# Fitting an antibody to a DUF4258 protein

A lysine at the end of a helix, held between an aspartate and a glutamate of the starting antibody, marks this binding site. It belongs to the target, a DUF4258 domain-containing protein from a Syntrophomonadaceae bacterium. All structures here are predicted, and every effect on binding is computed from them rather than measured.

Target: MDIVVSQHAIKRYRKRTFSFDQSDQEVEALLANVVQKGQILSRRPGDVWELKYRDSYVVVDIDIDSDKVTVITFLGDQVYRRWAKKKEIMPRYVPRKVAR

Starting antibody Fv: VH: QVQLVESGGGVVQPGRSLRLSCAASGFTFSLYDMHWVRQAPGKGLEWVAVIVLLGGKKYYTDSVKGRFTISRDNSKNTLYLQMNTLRAEDTAVYYCARESNGKDVLYYGGMDVWGKGTTVTVSS VL: DIQMTQSPSSLSASVGDRVTITCRASQSINSRLNWYQQKPGKAPKLLIYAASSLQSGVPSRFSGSGSGTDFTLTISSLQPEDFATYYCQQNLGNSDTFGGGTKVEIK

Backbone model:
Amino acid sequence: MDIVVSQHAIKRYRKRTFSFDQSDQEVEALLANVVQKGQILSRRPGDVWELKYRDSYVVVDIDIDSDKVTVITFLGDQVYRRWAKKKEIMPRYVPRKVAR
Amino acid sequence: QVQLVESGGGVVQPGRSLRLSCAASGFTFSLYDMHWVRQAPGKGLEWVAVIVLLGGKKYYTDSVKGRFTISRDNSKNTLYLQMNTLRAEDTAVYYCARESNGKDVLYYGGMDVWGKGTTVTVSS
Amino acid sequence: DIQMTQSPSSLSASVGDRVTITCRASQSINSRLNWYQQKPGKAPKLLIYAASSLQSGVPSRFSGSGSGTDFTLTISSLQPEDFATYYCQQNLGNSDTFGGGTKVEIK
């Protein structure tokens, strides 16, 4: 199954881990690792899935027909997510399939 | 040939520091999550730490948090464990290990390559 | 941390015996459970990953089963080279955890 990482996910990874010195290709590999080694936590609206590997969380679109997984966004790690929850600012996926 | 070789072990007094190294060869080191696992004399395996590929996130067992730092230098294919404020309880053989990668999604791999270990003895 | 309770701590068996080792997690780890073999003076060797998947190069007499909290390693017909200590390990949590080990001895 091919893993494709969106530019949005790369931007979110850098912002939410404060990791600004990594190339796009390096961030792509980091996010692909979450997909390869992660577990499905939940199905979200828009026929997409939340995956977790250790404390890294991503939202993916799994397209069985094209044998492709797309990393749509990076939700953050446990530190960011705890901070965001305290501020009542939970990372959210914007559903591509549902949003037209 | 895939290989991991640890070095830097020795005999030290409590409170002192040591730095362990693990030299990797035969695979693309930067693309693997890497672990340290230790084994005290006559005891079982104890997981110590992991560093995610490329130098991503780091995780530690509770007993070493704040004292040990895992790191990697991908240009030298080398994994490190900086051990500060050493205690007698840290006496062990220290192994480095590679976590396997899959090509499929949701691959739940184990530590498929291990070094032969380096011995750390902390005694007064 | 997720605790792993492994039993028995040791056992004696003869060549040809069926050997069963169990591992229990303090909370569900789904199928993120690995089994390792370690011989005296040697590094551990991965046998089973993802609860039941056989690592490449490992003989088919080794099998793993279980999910959730209860897991079993089975050696269907013990061979002389199988006398060793066996460990389970979970890698679902942020931290990994090994079981206490099971020493398999001859007789």
């Amino acid at each position: 199954m091919d893993i494709v990482v969106s530019q949005h996910a790369i931007k979110r990874y850098r912002k939410r881990t404060f990791s600004f010195d990594q190339s796009d290709q390096e961030v792509e590999a980091l996010l692909a690792n979450v997909v390869q080694k992660g577990q499905i936590l939940s199905r979200r609206p828009g026929d997409v899935w939340e995956l977790k590997y250790r404390d890294s969380y991503v939202v993916v679109d799994i397209d069985i027909d094209s044998d492709k997984v797309t990393v749509i966004t990076f939700l953050g790690d446990q530190v960011y997510r705890r901070w965001a929850k305290k501020k009542e600012i939970m990372p959210r996926y914007v559903p591509r399939k549902v949003a037209r | 040939q895939v290989q991991l070789v640890e070095s830097g072990g020795g005999v030290v007094q409590p409170g002192r520091s040591l730095r362990l190294s693990c030299a990797a060869s035969g695979f693309t080191f930067s693309l693997y999550d890497m672990h340290w696992v230790r084994q005290a004399p006559g005891k079982g395996l104890e997981w110590v730490a992991v560093i995610v590929l490329l130098g991503g996130k780091k995780y530690y067992t509770d007993s070493v948090k704040g004292r040990f730092t895992i790191s990697r230098d991908n240009s030298k294919n080398t994994l490190y464990l900086q051990m500060n404020t050493l205690r007698a309880e840290d006496t062990a053989v220290y192994y480095c290990a590679r976590e396997s990668n899959g090509k499929d999604v949701l691959y739940y791999g184990g530590m498929d390559v291990w070094g032969k270990g380096t011995t750390v003895t902390v005694s007064s | 941390d997720i605790q792993m309770t492994q039993s028995p701590s040791s056992l004696s068996a003869s060549v040809g015996d069926r050997v069963t080792i169990t591992c229990r997690a303090s909370q569900s780890i789904n199928s993120r459970l690995n089994w390792y073999q370690q011989k005296p003076g040697k590094a551990p060797k991965l046998l089973i990953y993802a609860a039941s998947s056989l690592q490449s190069g490992v003989p088919s007499r080794f099998s793993g089963s279980g999910s959730g909290t209860d897991f079993t390693l089975t050696i269907s017909s013990l061979q002389p080279e199988d006398f060793a200590t066996y460990y389970c390990q979970q890698n679902l949590g942020n931290s990994d955890t090994f079981g206490g080990g099971t020493k398999v001895e001859i007789k």

Numbering is sequential along each chain. Antibody residues are marked heavy or light, and all others are the target's. Each mutant is built on the best design so far, the incumbent, and replaces it only by outperforming it.

## Mutant 1

Heavy H35 grazes target R54, and the heavy G102 backbone hydrogen-bonds to Q36. What do heavy H35W and heavy G102S do together?

Prediction: The pair is computed to be highly unfavorable, and no reliable complex emerges. The bulky tryptophan may crowd its neighbors, but it is not tested alone.

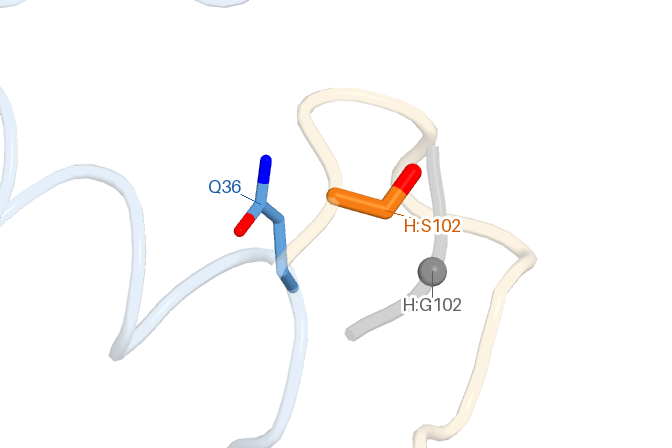
Heavy G102S beside target Q36, with the old residue gray, the new one orange and the target blue. Only one of the repeated predictions is pictured each time, with dashes for its possible hydrogen bonds; the text follows the consensus of the predictions, so the two can differ.

## Mutant 2

Heavy D33 forms a salt bridge with K37 and a hydrogen bond to Y53, while heavy Y108 brushes K37, G38 and Q39. How does heavy D33I with heavy Y108R fare?

Prediction: Predicted affinity falls sharply, and the antibody's placement becomes uncertain. Removing an acid and adding a positive charge could both disfavor the nearby lysine.

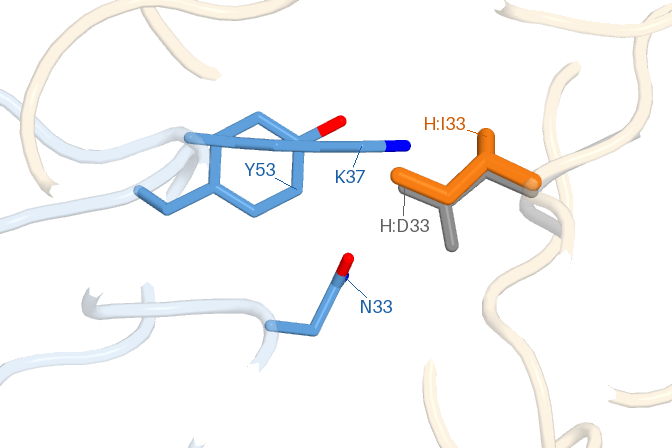
Heavy D33I, overlaid on the incumbent's pose, with target N33, K37 and Y53.

## Mutant 3

Light L92, in CDR-L3, rests against Q39. What follows from light L92F?

Prediction: Predicted binding is stronger, and this mutant becomes the incumbent. The phenylalanine still lies against Q39, and its backbone now hydrogen-bonds to K52. New packing also appears between heavy L106 and L51, heavy Y108 and Q39, and light N94 and D55. A flat ring may suit the glutamine's planar amide and help nearby loops settle.

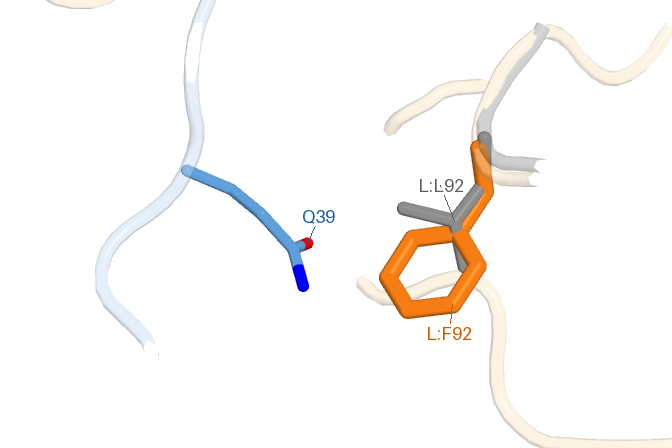
Light L92F beside target Q39.

## Mutant 4

Heavy Y108 now leans on Q39, and light R32 hydrogen-bonds to the K37 backbone. What happens with heavy Y108E and light R32Y?

Prediction: The predicted effect is strongly negative, leaving no trustworthy binding mode. Glutamate offers less packing surface, and tyrosine may not reproduce the arginine's bond; either could matter.

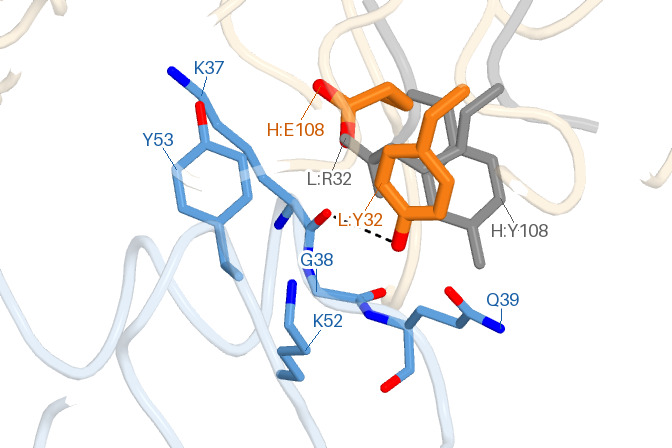
Light R32Y and heavy Y108E near target K37, G38 and Q39.

## Mutant 5

Heavy V50 sits against R54, and heavy K57 only skims D55, S56 and D77 in this incumbent. Light F92 contacts Q39 and K52. What comes of combining heavy V50Y, heavy K57N and light F92N?

Prediction: This is expected to be a far weaker binder, and its position is unresolved. Crowding at R54, the lost charge and the lost light-chain ring are all possible causes.

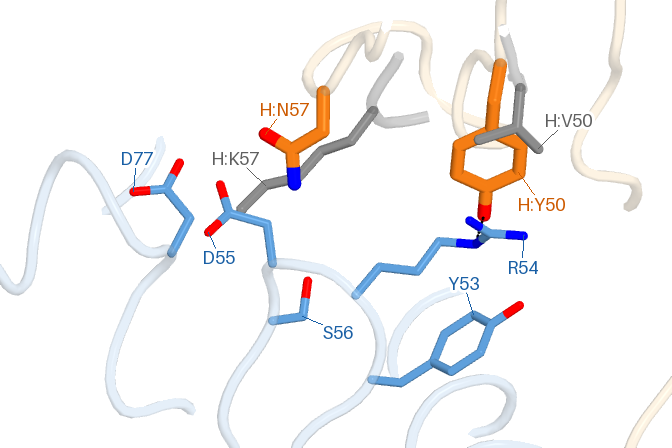
Heavy K57N and heavy V50Y near target R54, D55 and D77.

## Mutant 6

Light R32 reaches from CDR-L1 to the K37 backbone. What does light R32S do on its own?

Prediction: Predicted binding is much weaker, with no dependable complex. Serine is probably too short to make that hydrogen bond. Together with mutant 4, this suggests a need for arginine's long, flexible donor.

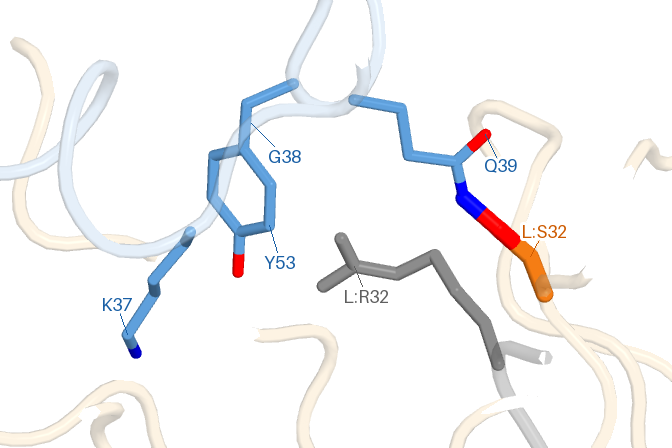
Light R32S near target K37, G38 and Q39.

## Mutant 7

Heavy L54 touches E26. Heavy E99 forms salt bridges with K37 and R54 and hydrogen-bonds to Y53. How do heavy L54Y and heavy E99D change things?

Prediction: Predicted affinity rises, and both mutations join the incumbent. The tyrosine covers E26 and A29 on the helix, while the shorter acid retains only the K37 bridge. The heavy S100 backbone now bonds to K37, heavy L106 meets Q39, and light R32 bonds to the G38 backbone. Contacts from heavy N101 to K37, heavy Y108 to Q39 and light F92 to K52 disappear. Broader helix coverage or a better fit around K37 may outweigh those losses, but this mutant cannot separate the two.

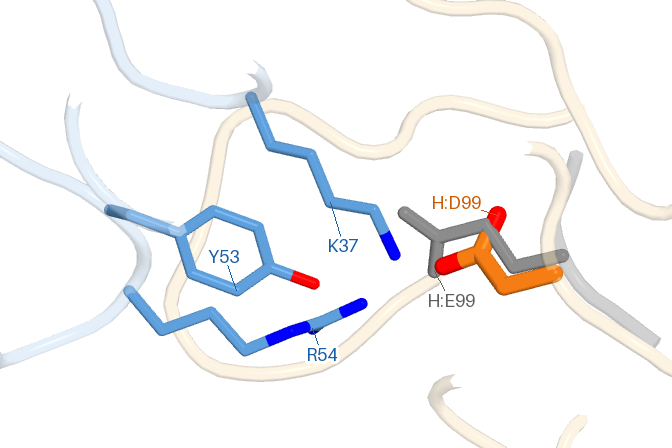
Heavy E99D with target K37, Y53 and R54.

## Mutant 8

Heavy K57 now forms salt bridges with D55 and D77 and also packs against the latter. Light G93 hardly reaches R54. What is the effect of heavy K57E plus light G93S?

Prediction: The combination is computed to be very unfavorable and cannot be placed reliably. Repulsion between glutamate and the target's aspartates is plausible, though the serine may contribute.

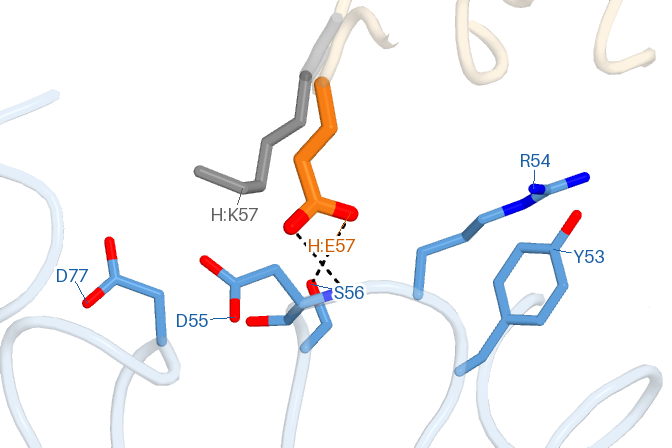
Heavy K57E near target D55, S56 and D77.

## Mutant 9

Heavy D33 pairs with K37 and hydrogen-bonds to N33 and Y53, while light F92 covers Q39. Where do heavy D33G and light F92Q lead?

Prediction: Predicted affinity falls steeply, and no clear binding mode remains. Glycine cannot replace the acid's polar contacts, and glutamine lacks the ring, so either loss could be responsible.

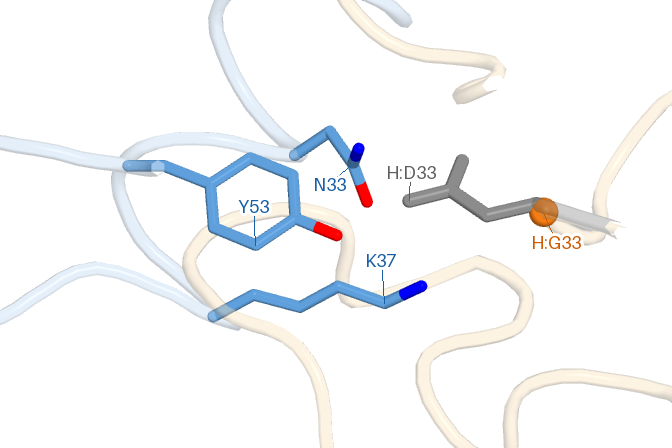
Heavy D33G, overlaid on the incumbent's pose, with target N33, K37 and Y53.

## Mutant 10

Heavy K57 lies against the acidic D55 and D77. What if heavy K57L makes it hydrophobic?

Prediction: The predicted effect is large and negative. Leucine loses the salt bridges and merely brushes S56, suggesting that positive charge matters here in this incumbent.

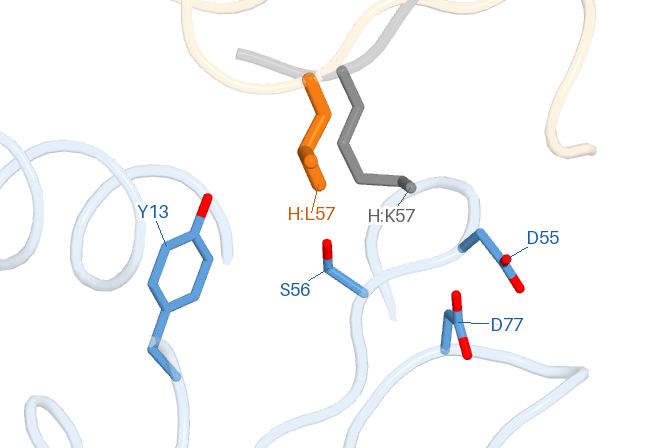
Heavy K57L near target D55, S56 and D77.

## Mutant 11

Light G93 has only glancing contact with R54. What does a large side chain, light G93W, bring?

Prediction: A much weaker binder is expected. Tryptophan engages R54 no better, and neighboring light N94 loses a hydrogen bond to K52. The loop may need glycine's flexibility, although the contacts hardly explain so large a drop.

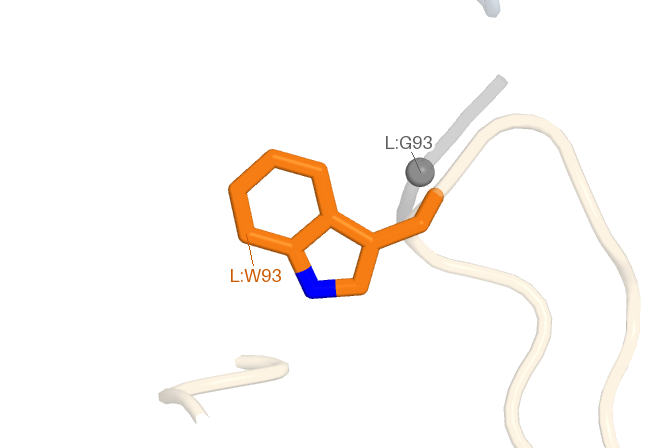
Light G93W, with no target residue close enough to be drawn.

## Mutant 12

Heavy V52 grazes L30, N33 and Y53, heavy G102 now only skims Q36, and heavy Y107 bonds to Q36 backbone to backbone. How do heavy V52E, heavy G102S and heavy Y107F fare together?

Prediction: The set is computed to be favorable, and all three enter the incumbent. Glutamate lightly touches L30 and Y53, the serine backbone hydrogen-bonds to Q36, and phenylalanine keeps the backbone pairing, which needs no hydroxyl. Heavy Y108 gains a hydrogen bond to Y53. CDR-H3 may be better seated, but no single mutation can be credited. Serine's acceptance here hints that tryptophan is the problem in mutant 1.

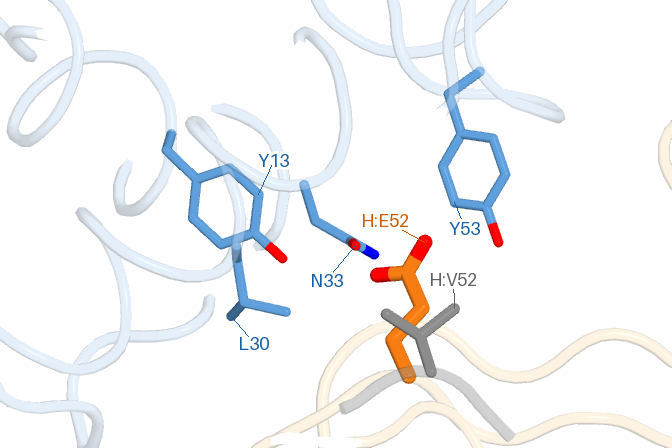
Heavy V52E near target L30, N33 and Y53.

## Mutant 13

Heavy L53, in CDR-H2, nestles against A29, L30 and N33 on the helix. What results from heavy L53G?

Prediction: Predicted binding is far weaker, and the complex is poorly defined. Glycine probably leaves this largely nonpolar patch uncovered and may loosen the loop.

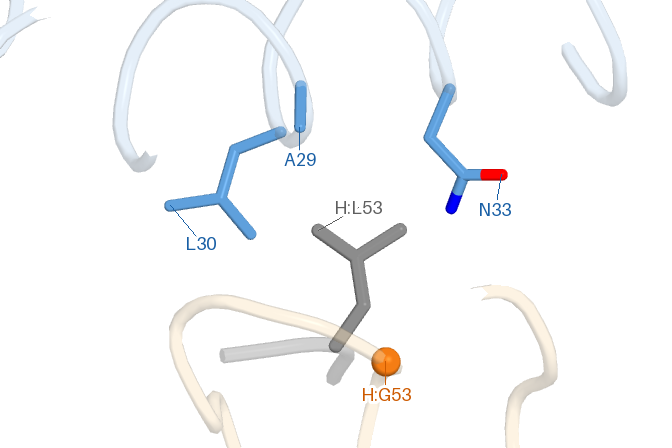
Heavy L53G with target A29, L30 and N33.

## Mutant 14

Heavy D99 forms a salt bridge with K37. What happens when heavy D99N keeps the shape but removes the charge?

Prediction: Predicted affinity falls a long way. Asparagine scarcely contacts K37, and the heavy S100 backbone loses its bond to that lysine. Heavy K57 regains packing and a salt bridge with D77, but this does not compensate. The negative charge beside K37 therefore appears important.

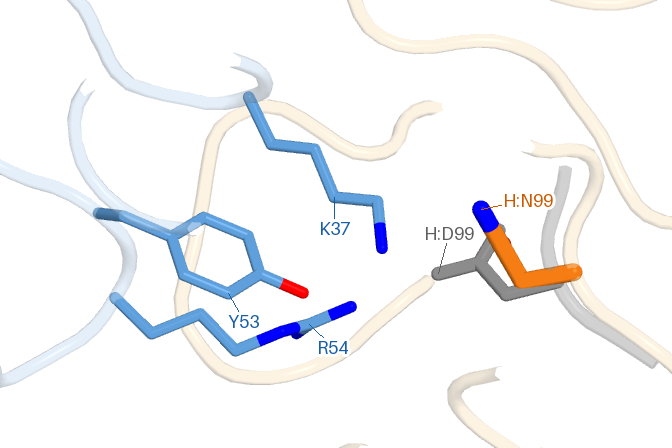
Heavy D99N with target K37, Y53 and R54.

## Mutant 15

Heavy L53 covers A29, L30 and N33, and light D96 forms a salt bridge with R54. Heavy L106 pairs its backbone with those of V35 and Q36 while packing against Q39, I40 and L51. What do heavy L53I, heavy L106V and light D96L yield?

Prediction: Their predicted effect is severely negative, with no convincing placement. The missing acid could explain it, as could side chains that branch closer to the backbone than leucine does.

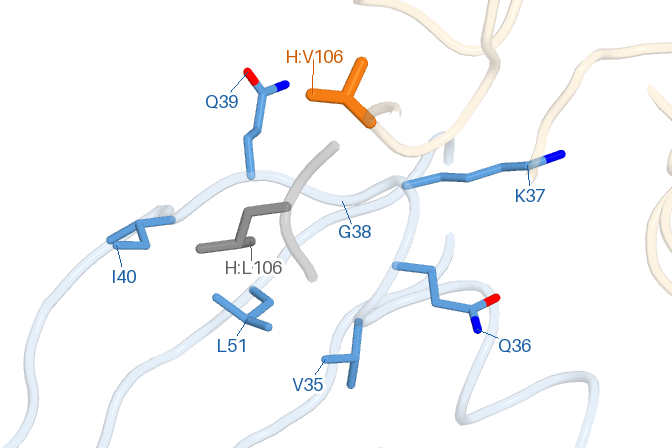
Heavy L106V, overlaid on the incumbent's pose, with target V35, Q36, Q39, I40 and L51.

## Mutant 16

Heavy Y54 lies across E26 and A29, and heavy N101 just reaches Q36. What about heavy Y54R with heavy N101P?

Prediction: This mutant is expected to be a much weaker binder. Arginine packs against the same residues without forming a salt bridge to E26, and proline makes no consistent contact. Heavy V50 leaves R54, while hydrogen bonds from heavy Y59 to the D55 backbone and from heavy S100 to K37 vanish. Proline may distort CDR-H3, though losing the ring could also matter.

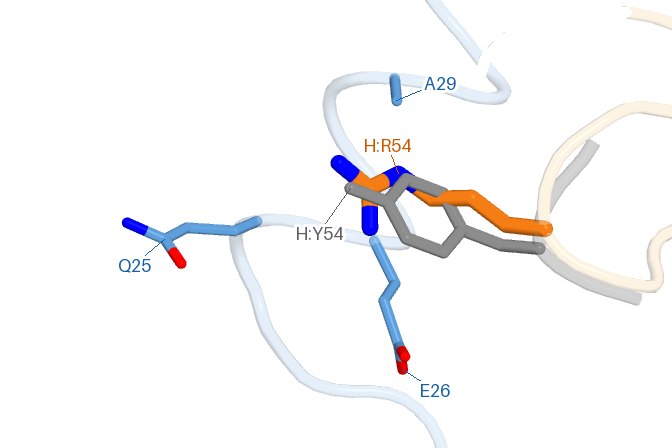
Heavy Y54R near target Q25, E26 and A29.

## Mutant 17

With heavy Y54 still resting on E26 and A29, what does restoring the original residue by heavy Y54L do?

Prediction: The reversal is computed to be highly unfavorable, and the binding mode becomes uncertain. The ring's broader helix coverage seems valuable in this incumbent. Earlier incumbents accommodate leucine, so the cost probably depends on the accompanying mutations.

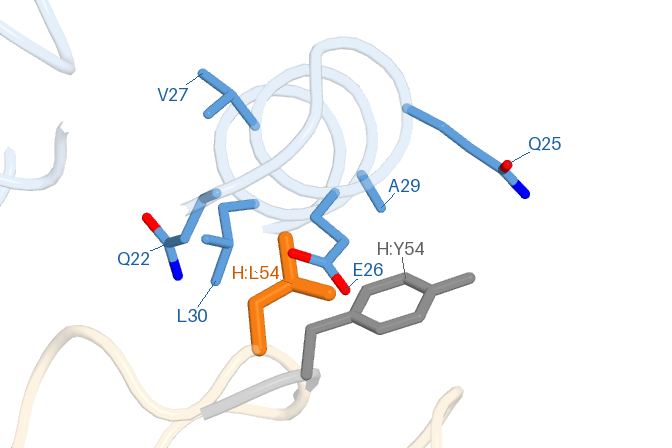
Heavy Y54L, overlaid on the incumbent's pose, with target E26, A29 and L30.

## What this target wants

The best design is mutant 12, whose predicted binding is far stronger than the starting antibody's. It carries light L92F and heavy V52E, L54Y, E99D, G102S and Y107F.

Final design: VH: QVQLVESGGGVVQPGRSLRLSCAASGFTFSLYDMHWVRQAPGKGLEWVAVIELYGGKKYYTDSVKGRFTISRDNSKNTLYLQMNTLRAEDTAVYYCARDSNSKDVLFYGGMDVWGKGTTVTVSS VL: DIQMTQSPSSLSASVGDRVTITCRASQSINSRLNWYQQKPGKAPKLLIYAASSLQSGVPSRFSGSGSGTDFTLTISSLQPEDFATYYCQQNFGNSDTFGGGTKVEIK

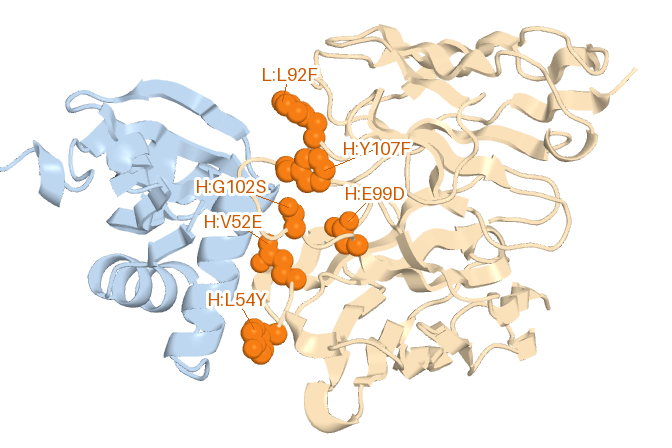
The final complex, with the target pale blue, the antibody pale orange and side chains that differ from the start as orange spheres.

The predictions favor surrounding target K37 with aspartates at heavy 33 and 99, while arginine at light 32 bonds to its backbone. On the helix they favor leucine at heavy 53 and tyrosine at heavy 54, and against Q39, phenylalanine at light 92.

The modelled interface also uses backbone pairing from heavy L106 and heavy F107 around Q36, and holds R54 with heavy V50, heavy Y59, heavy Y108, light N94 and light D96, though none of these is tested alone. Lysine is preferred at heavy 57 near the target's aspartates, even though its salt bridges come and go.

The predictions argue against neutralizing the acids around K37, shortening light R32, trimming the side chains that cover the helix, or putting bulk at light G93.